The target was a carboxymuconolactone decarboxylase-like domain-containing protein from Alphaproteobacteria. Its binding site was a mostly helical surface bordered by loops, and the binder was a helical miniprotein of 93 residues.

Target sequence: MASKENELLKRAHEARGFHLGVHEIMADANPSAFEQYQTFVESAYTNDGQVDRKTKEFLHIAVNIALATDKAQIIAHMKAANKAGASKEELFEICNLMFVLAGSTALLRAMEAWRLTFREDLPCAYELITEAP

Starting binder sequence: SEPFLEFLRRLLRRTLAANDGFARALAAGDGPLTRETVQSLQQSADQLVYAYADEAPSPEDAERARREAHALFRRRYEEGWTAEQLLRHVRSL

The predicted pose of the binder on its target:
């Protein structure tokens, strides 16, 4: 029983390189439901399917931008997309797409995350720059 | 030791830059850091350590950097620091 919960937590951890506090809550409260959740996440996200990991990461990034999750979360998935074969240029195009899909607030959030990920030498996307080029 | 310190320094700077709660605390001005802001910073640091794990000298150093970031944020909160004080401190490292 305790070893089954530990096995489920190890499984979640290995899939990501870490696990979340919500995984500990779920494993403790209802390990059967948590196992079903993990199997579904593996089938839909982690494992290879018709949609490759790069594309899944693009979708995940787009959803995070639209929901305005913390930029650290967006950065983490830009890094994951990059590891899955996405270029910084492809990810820049995803940021531009978010302007069309969700407006200028989404663009600014996307661009700041992209800047922090790939071009930390550039000024913050929100910064007011009064010096003429 | 120098590669570890550089990784930790970059982690701290990235964490402050990426965290919306910290940005709001900076904009709000002179109040001390809240528990909520510190917990949010610690959460961002966790995500960024794993996002940038390949820059760490070793997996052990990545985990150490995560713990030291947590401890730094907790200590400054306990000392009643403002967001501006924390930013200035991290930038001086």
């Amino acid at each position: 029983m305790a070893s089954k919960e530990n096995e489920l937590l190890k499984r979640a951890h290995e899939a990501r390189g870490f696990h979340l506090g919500v995984h500990e809550i779920m494993a403790d409260a209802n390990p059967s439901a948590f196992e079903q959740y993990q199997t579904f996440v593996e089938s839909a996200y982690t494992n290879d399917g018709q949609v490759d990991r790069k594309t899944k990461e693009f979708l995940h990034i787009a959803v995070n931008i639209a929901l305005a999750t913390d930029k650290a979360q967006i950065i983490a998935h830009m890094k994951a997309a990059n590891k899955a074969g996405a270029s910084k240029e492809e990810l820049f195009e995803i940021c531009n797409l978010m302007f069309v899909l969700a407006g200028s607030t989404a663009l600014l959030r996307a661009m700041e995350a992209w800047r922090l990920t790939f071009r930390e030498d550039l000024p913050c996307a929100y910064e007011l720059i009064t010096e003429a080029p | 030791s120098e590669p570890f310190l550089e990784f930790l320094r970059r982690l701290l700077r990235r964490t402050l830059a990426a965290n919306d709660g910290f940005a709001r605390a900076l904009a709000a001005g002179d109040g001390p850091l809240t528990r909520e802001t510190v917990q949010s910073l610690q959460q961002s640091a966790d995500q960024l350590v794993y996002a940038y794990a390949d820059e760490a000298p070793s997996p052990e150093d990545a985990e150490r950097a995560r713990r030291e970031a947590h401890a730094l944020f907790r200590r400054r909160y306990e000392e009643g620091w403002t967001a501006e004080q924390l930013l200035r401190h991290v930038r001086s490292l």

At this site the target offered the nonpolar side chains of F18, A72, I75, A76 and L116, among the charges of D70, K71, K79, R109 and E120. The starting binder met them with its first and third helices and the beginning of its second. Every structure and binding outcome described here was computed, and none was measured. Each mutant was made from the best design so far, called the working design, and compared with it. Mutated positions always refer to the binder.

The first mutant changed R to Q at position 10, D to A at position 20, Q to N at position 47 and Y to D at position 52. The target was predicted to find it a far looser partner. The mutations removed the charges that paired binder R10 with target E120 and binder D20 with target K71 and R109, and put an acid where a ring had rested on target I75. No reliable complex emerged, so any of these could have been responsible.

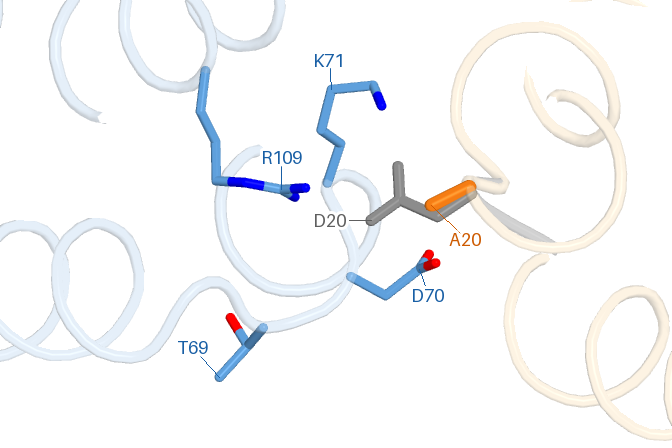
D to A at position 20, overlaid on the earlier pose near target D70, K71 and R109, with the old side chain gray, the new one orange and target residues blue. Dashes in these pictures mark polar contacts in a single prediction; only those that persist from model to model count as bonds in the text.

Under Q to L at position 47 and Y to F at position 52, predicted binding was better. On the third helix, glutamine had only grazed the target, whereas leucine settled against target F18, A72 and Q73. Phenylalanine gave up tyrosine's hydrogen bond to the backbone of target L116, but stayed against I75 and K79 and reached T117. Binder D54 also gained a salt bridge to target K79. More nonpolar contact plausibly explained the gain, and this mutant became the working design.

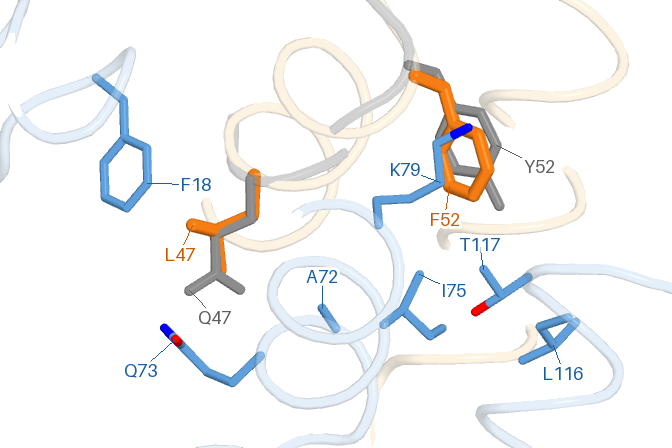
Q to L at position 47 and Y to F at position 52, with target F18, A72, Q73, I75, K79 and T117.

For R to Y at position 14 with Y to L at position 50, the computed verdict was a large setback. Tyrosine at 14 replaced a salt bridge to target E120 with a hydrogen bond, while leucine at 50 still leaned on target F18. Binder F52 lost touch with target T117, and target K79 switched its salt bridge from binder D54 to E55. These modest shifts did not readily explain so large a drop.

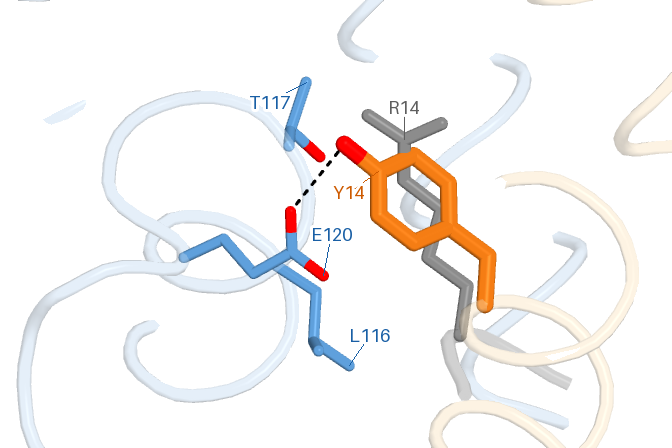
R to Y at position 14, beside target L116, T117 and E120.

Our model estimated that R to H at position 10 together with R to Y at position 14 greatly diminished binding. Both arginines had formed salt bridges with target E120. Histidine hardly reached it, and tyrosine again offered a neutral hydrogen bond. Leaving this acid without a positive partner on the first helix was a likely cost.

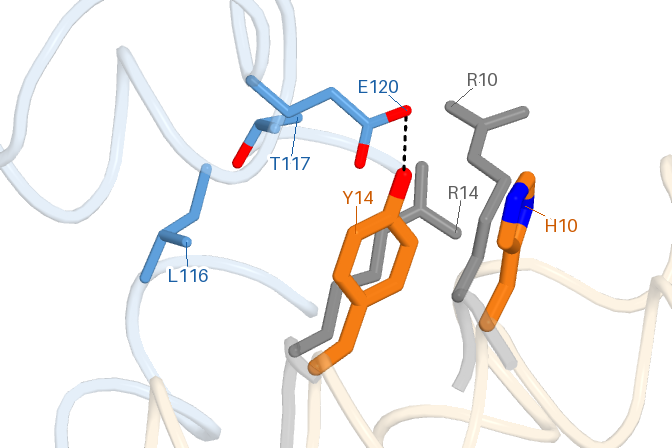
R to H at position 10 and R to Y at position 14, near target L116, T117 and E120.

Changing A to W at position 18 and F to D at position 52 was expected to lower affinity sharply. Binder A18 had sat close enough to target K71 and A72 for their backbones to hydrogen bond, leaving little apparent room for tryptophan. Aspartate was also a poor chemical substitute for a ring lying on target I75. Both explanations were inferences, since the mutant could not be placed with confidence.

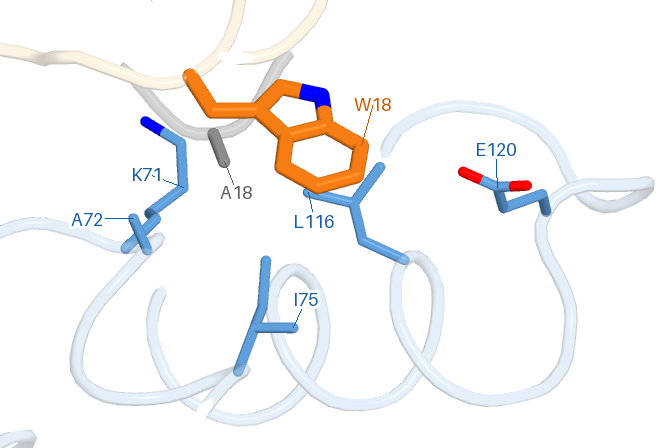
A to W at position 18, with target K71, A72, I75 and L116.

With R to P at position 14 and L to N at position 47 engineered in, the binder was modelled as a much looser partner, with no dependable pose. Proline lacks the backbone hydrogen that a helix needs and may have distorted the first helix. Asparagine, meanwhile, put a short polar group where leucine had covered target F18 and A72.

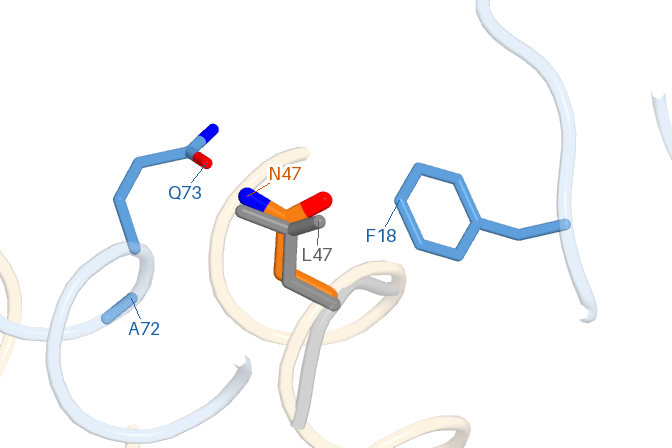
L to N at position 47, overlaid on the earlier pose beside target F18, A72 and Q73.

Under A to V at position 17 and A to F at position 18, predicted binding was far worse. The alanines had nestled against the target, the former at L116 and the latter at K71 and A72. The new arrangement was too uncertain to read, but added bulk may have kept the first helix from approaching as closely.

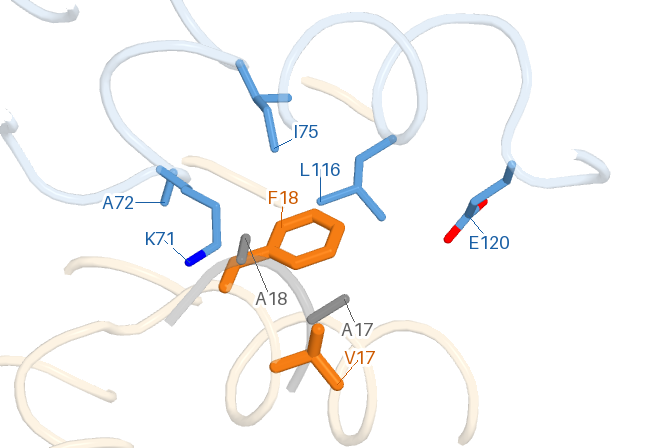
A to V at position 17 and A to F at position 18, near target K71, A72 and L116.

The next mutant combined D to M at position 20, L to H at position 47, A to V at position 51 and E to M at position 55. In sum, it was a major predicted setback. Methionine could not reproduce the salt bridges from binder D20 to target K71 and R109, and valine added a branch where alanine had fitted against target A76 and K79. Without a trustworthy pose, these remained only candidate causes.

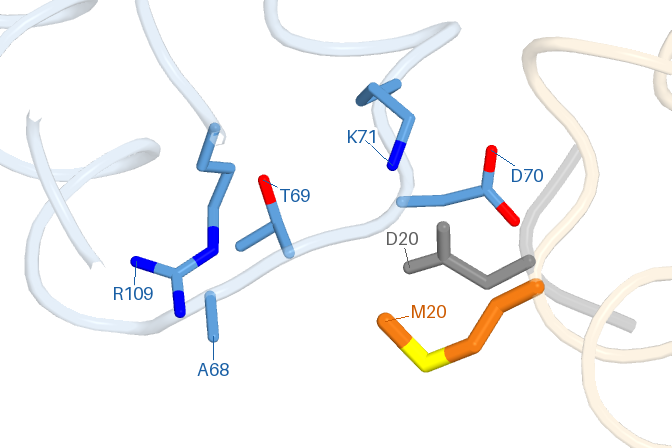
D to M at position 20, among target D70, K71 and R109.

By the model's estimate, A to D at position 17 with F to L at position 52 weakened binding severely. Aspartate still lay against target L116, bringing a charge to a greasy neighbor. Leucine held no lasting contact where phenylalanine had spanned target I75, K79 and T117, which suggested that this spot called for the reach of a ring.

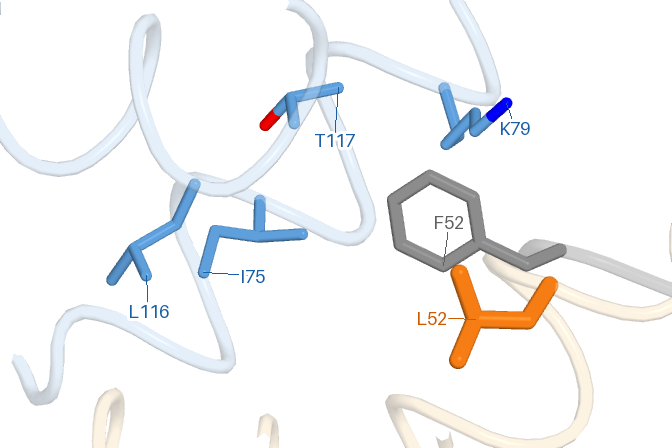
F to L at position 52, with target I75, K79, L116 and T117.

Together, R to W at position 10, A to D at position 18, D to V at position 20 and Y to F at position 50 were expected to cut affinity steeply. The binder lost charges that had paired with target E120, K71 and R109, and acquired an acid at the snug position 18. No convincing complex was found, so the subtler loss of a hydroxyl beside target F18 could not be judged.

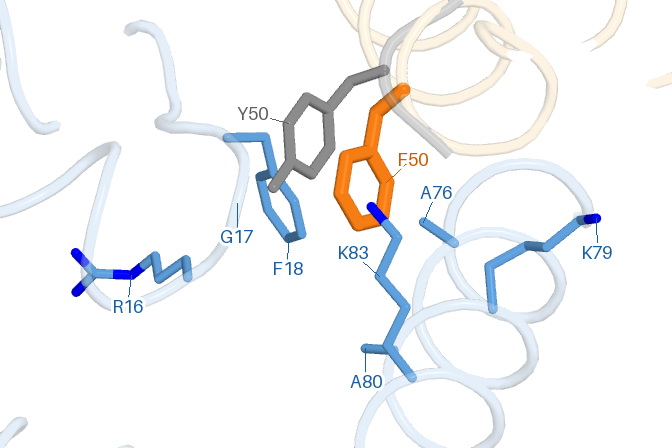
Y to F at position 50, near target G17, F18, A76 and K79.

Given D to N at position 20, L to M at position 47, A to L at position 51 and E to Q at position 55, the target was predicted to find the binder a looser partner. Asparagine hydrogen bonded to target D70 and the backbone of A68, but surrendered the salt bridges to K71 and R109. Leucine at 51 reached target I75 while binder L48 lost it, and the links from binder S44 to target D70 and binder D54 to target K79 disappeared. The new contacts apparently did not repay those losses.

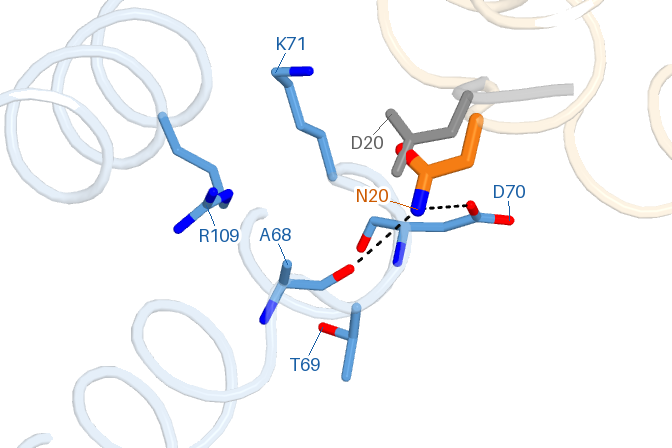
D to N at position 20, beside target A68, D70, K71 and R109.

Under R to V at position 14, F to L at position 73, R to Q at position 74 and E to R at position 79, computed binding was better. Valine only brushed target I75, L116 and E120, but binder R13 took over the salt bridge to E120. Binder R10 added a hydrogen bond to the backbone of target T117, and binder L47 reached target A76. Position 14 thus seemed able to spare its charge when a neighbor supplied one. The other mutations, on the fourth helix, made no stable target contact but may have helped indirectly. All four entered the working design.

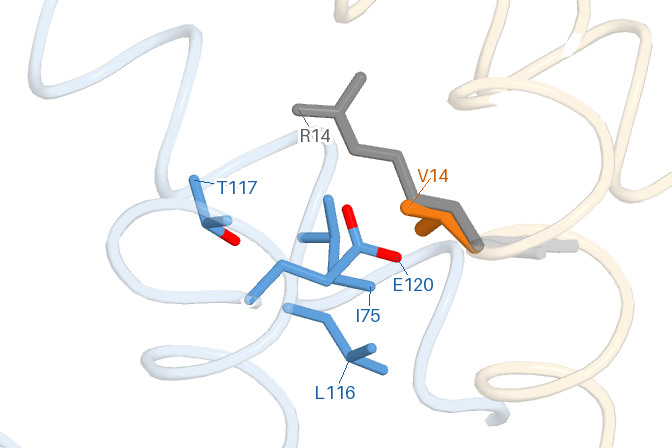
R to V at position 14, with target I75, L116, T117 and E120.

For L to M at position 47 with E to S at position 55, the prediction was a roughly neutral change. Methionine covered target A72, Q73 and A76 just as leucine had. Serine dropped the salt bridge that binder E55 by then made with target K79, suggesting that this pairing was dispensable, perhaps because binder D54 also served that lysine. The working design stayed as it was.

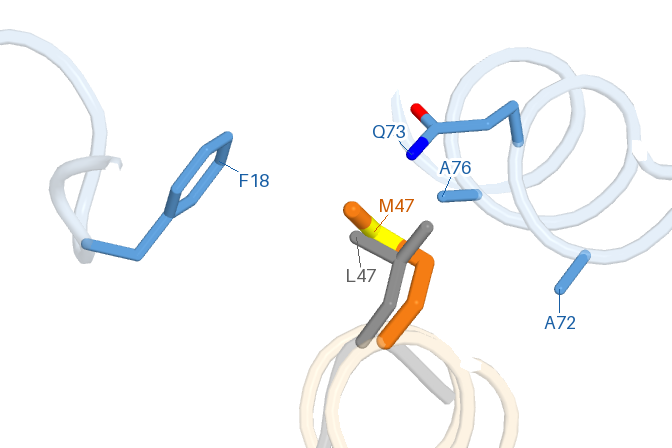
L to M at position 47, near target F18, A72, Q73 and A76.

Our model estimated that N to F at position 19, S to A at position 44, L to V at position 48 and E to R at position 55 reduced binding substantially. Phenylalanine came to rest on target D70, but alanine could not keep serine's hydrogen bond to that residue. The shorter valine lost leucine's hold on target A72 and I75, and arginine set a positive charge beside target K79, which also lost its bridge to binder D54. Poorer packing and repulsion probably added up.

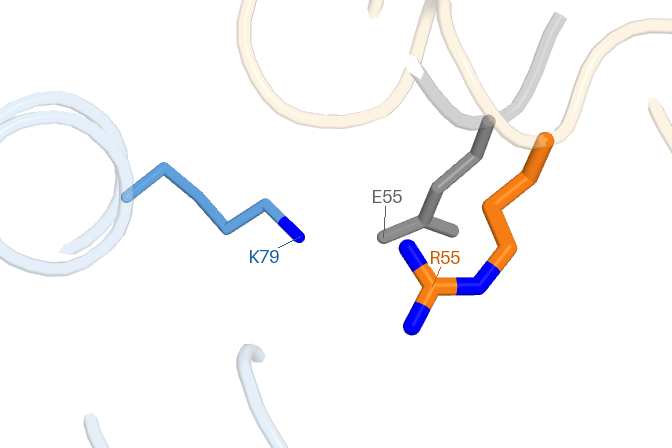
E to R at position 55, beside target K79.

Changing T to S at position 34, T to V at position 37, L to F at position 47 and E to Q at position 84 was expected to leave affinity about intact. Of these positions, only 47 consistently touched the target. Its new ring kept target A72, Q73 and A76 and extended to L20, so there seemed to be room for bulk but no evident reward. These mutations were not carried forward.

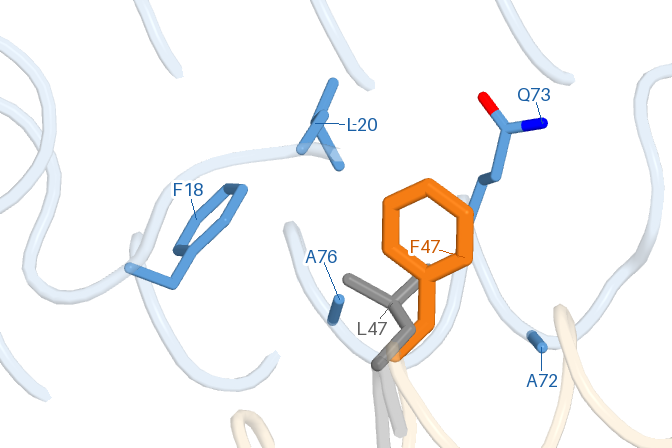
L to F at position 47, with target F18, L20, A72, Q73 and A76.

With Q to S at position 43, L to I at position 47, A to V at position 62 and H to F at position 89 built in, the binder was predicted to be a tighter partner. The contacts did not show why. Isoleucine lay against target A72 and Q73 but no longer A76, binder A18 lost its backbone hydrogen bond to target K71 and its contact with A72, and the other mutated positions had no persistent target contact. An effect on the binder's own fold was possible. This mutant became the working design.

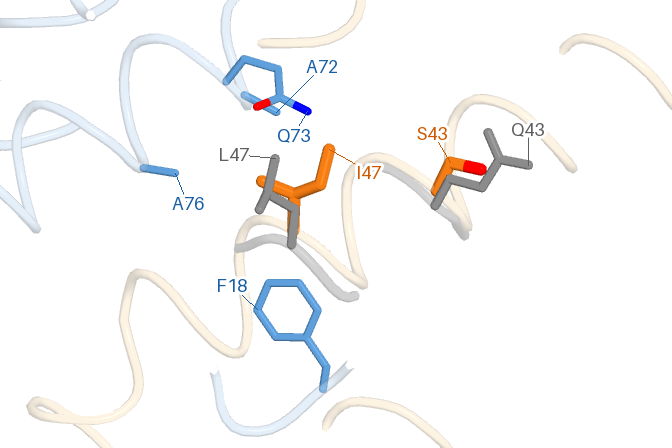
L to I at position 47 and Q to S at position 43, near target F18, A72, Q73 and A76.

Under A to D at position 17, N to D at position 19, S to Q at position 44 and F to L at position 52, modelled binding was much worse. Aspartate at 17 found a salt bridge with target R115, but sat near the like charge of target E120, which lost its pairing with binder R13. Glutamine preserved the hydrogen bond to target D70, while leucine touched target K79 but missed I75. The mutations at 17 and 52 had already fared badly as a pair, making them the leading suspects.

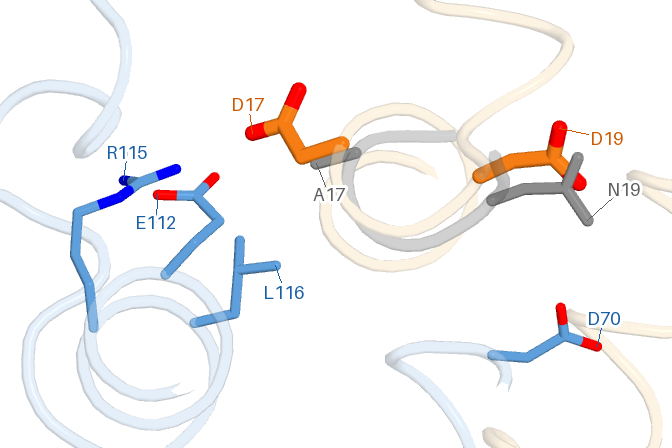
A to D at position 17 and N to D at position 19, with target D70, E112, R115 and L116.

For R to F at position 10 with A to R at position 17, the computed result was a setback. Phenylalanine rested on target E120 but could replace neither arginine's salt bridge there nor its hydrogen bonds to the backbone of target L116 and T117. The new arginine at 17 kept contact with target L116 while approaching the positive R115, a likely source of repulsion.

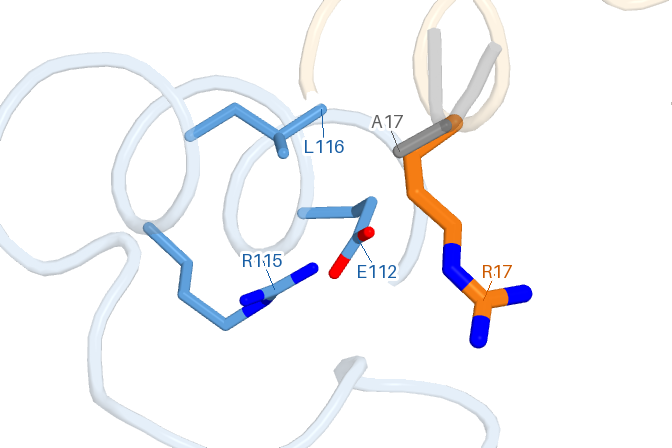
A to R at position 17, beside target E112, R115 and L116.

Combining V to A at position 14, A to P at position 17, A to V at position 18 and L to F at position 48 was expected to lower affinity drastically. The original residues had formed a nonpolar face against target L116, K71, A72 and I75. No reliable pose was obtained, but proline may have bent the first helix while the larger side chains at 18 and 48 crowded the interface.

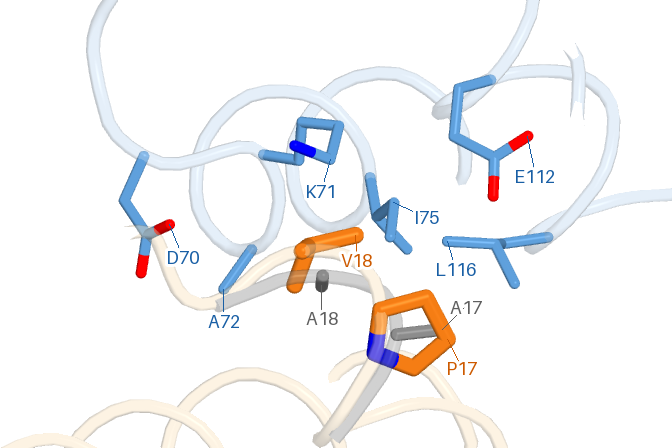
A to P at position 17 and A to V at position 18, overlaid on the earlier pose near target K71, A72, I75 and L116.

The best design overall was therefore the working design that introduced isoleucine at position 47, and it was predicted to bind far better than the start. It carried V14, I47 and F52 at the interface, along with S43, V62, L73, Q74, R79 and F89 elsewhere in the binder.

Final binder sequence: SEPFLEFLRRLLRVTLAANDGFARALAAGDGPLTRETVQSLQSSADILVYAFADEAPSPEDVERARREAHALLQRRYERGWTAEQLLRFVRSL

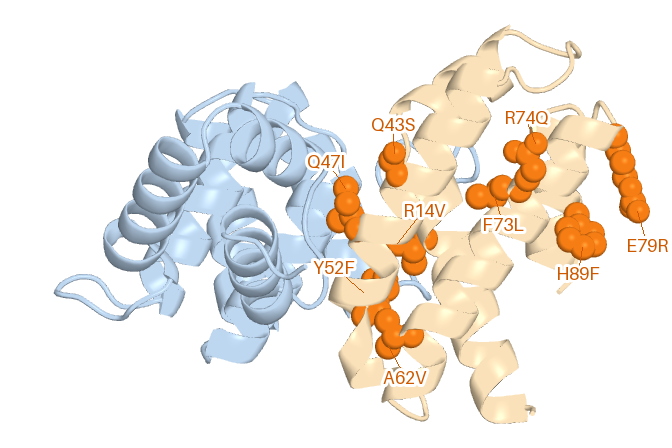
The whole final complex, with the target pale blue, the binder pale orange and the side chains that differ from the start shown as orange spheres.

Since every mutant carried several mutations, the lessons for single positions are inferences. On the binder's first helix, the predictions favored arginine at 10 and a second arginine nearby, ultimately at 13, to pair with target E120. They accepted valine at 14 and favored alanines at 17 and 18, close against target L116 and K71. They also favored aspartate at binder position 20 for target K71 and R109, despite the nearby acid D70, and a hydrogen bond donor such as serine at binder position 44 for that acid.

On the third helix, the predictions favored a nonpolar face. Position 47 took isoleucine in the best design and tolerated leucine, methionine or phenylalanine. Binder L48 covered target A72 and I75, binder Y50 met target F18, binder A51 fitted against target A76, and a ring at 52 spanned target I75 and K79. An acid at binder position 54 paired with that lysine, while another at 55 appeared optional. The predictions argued against proline in the first helix, tyrosine at 14, bulk or charge at 17 and 18, polar residues at 47, smaller side chains at 48 and 52, and a positive charge facing target K79.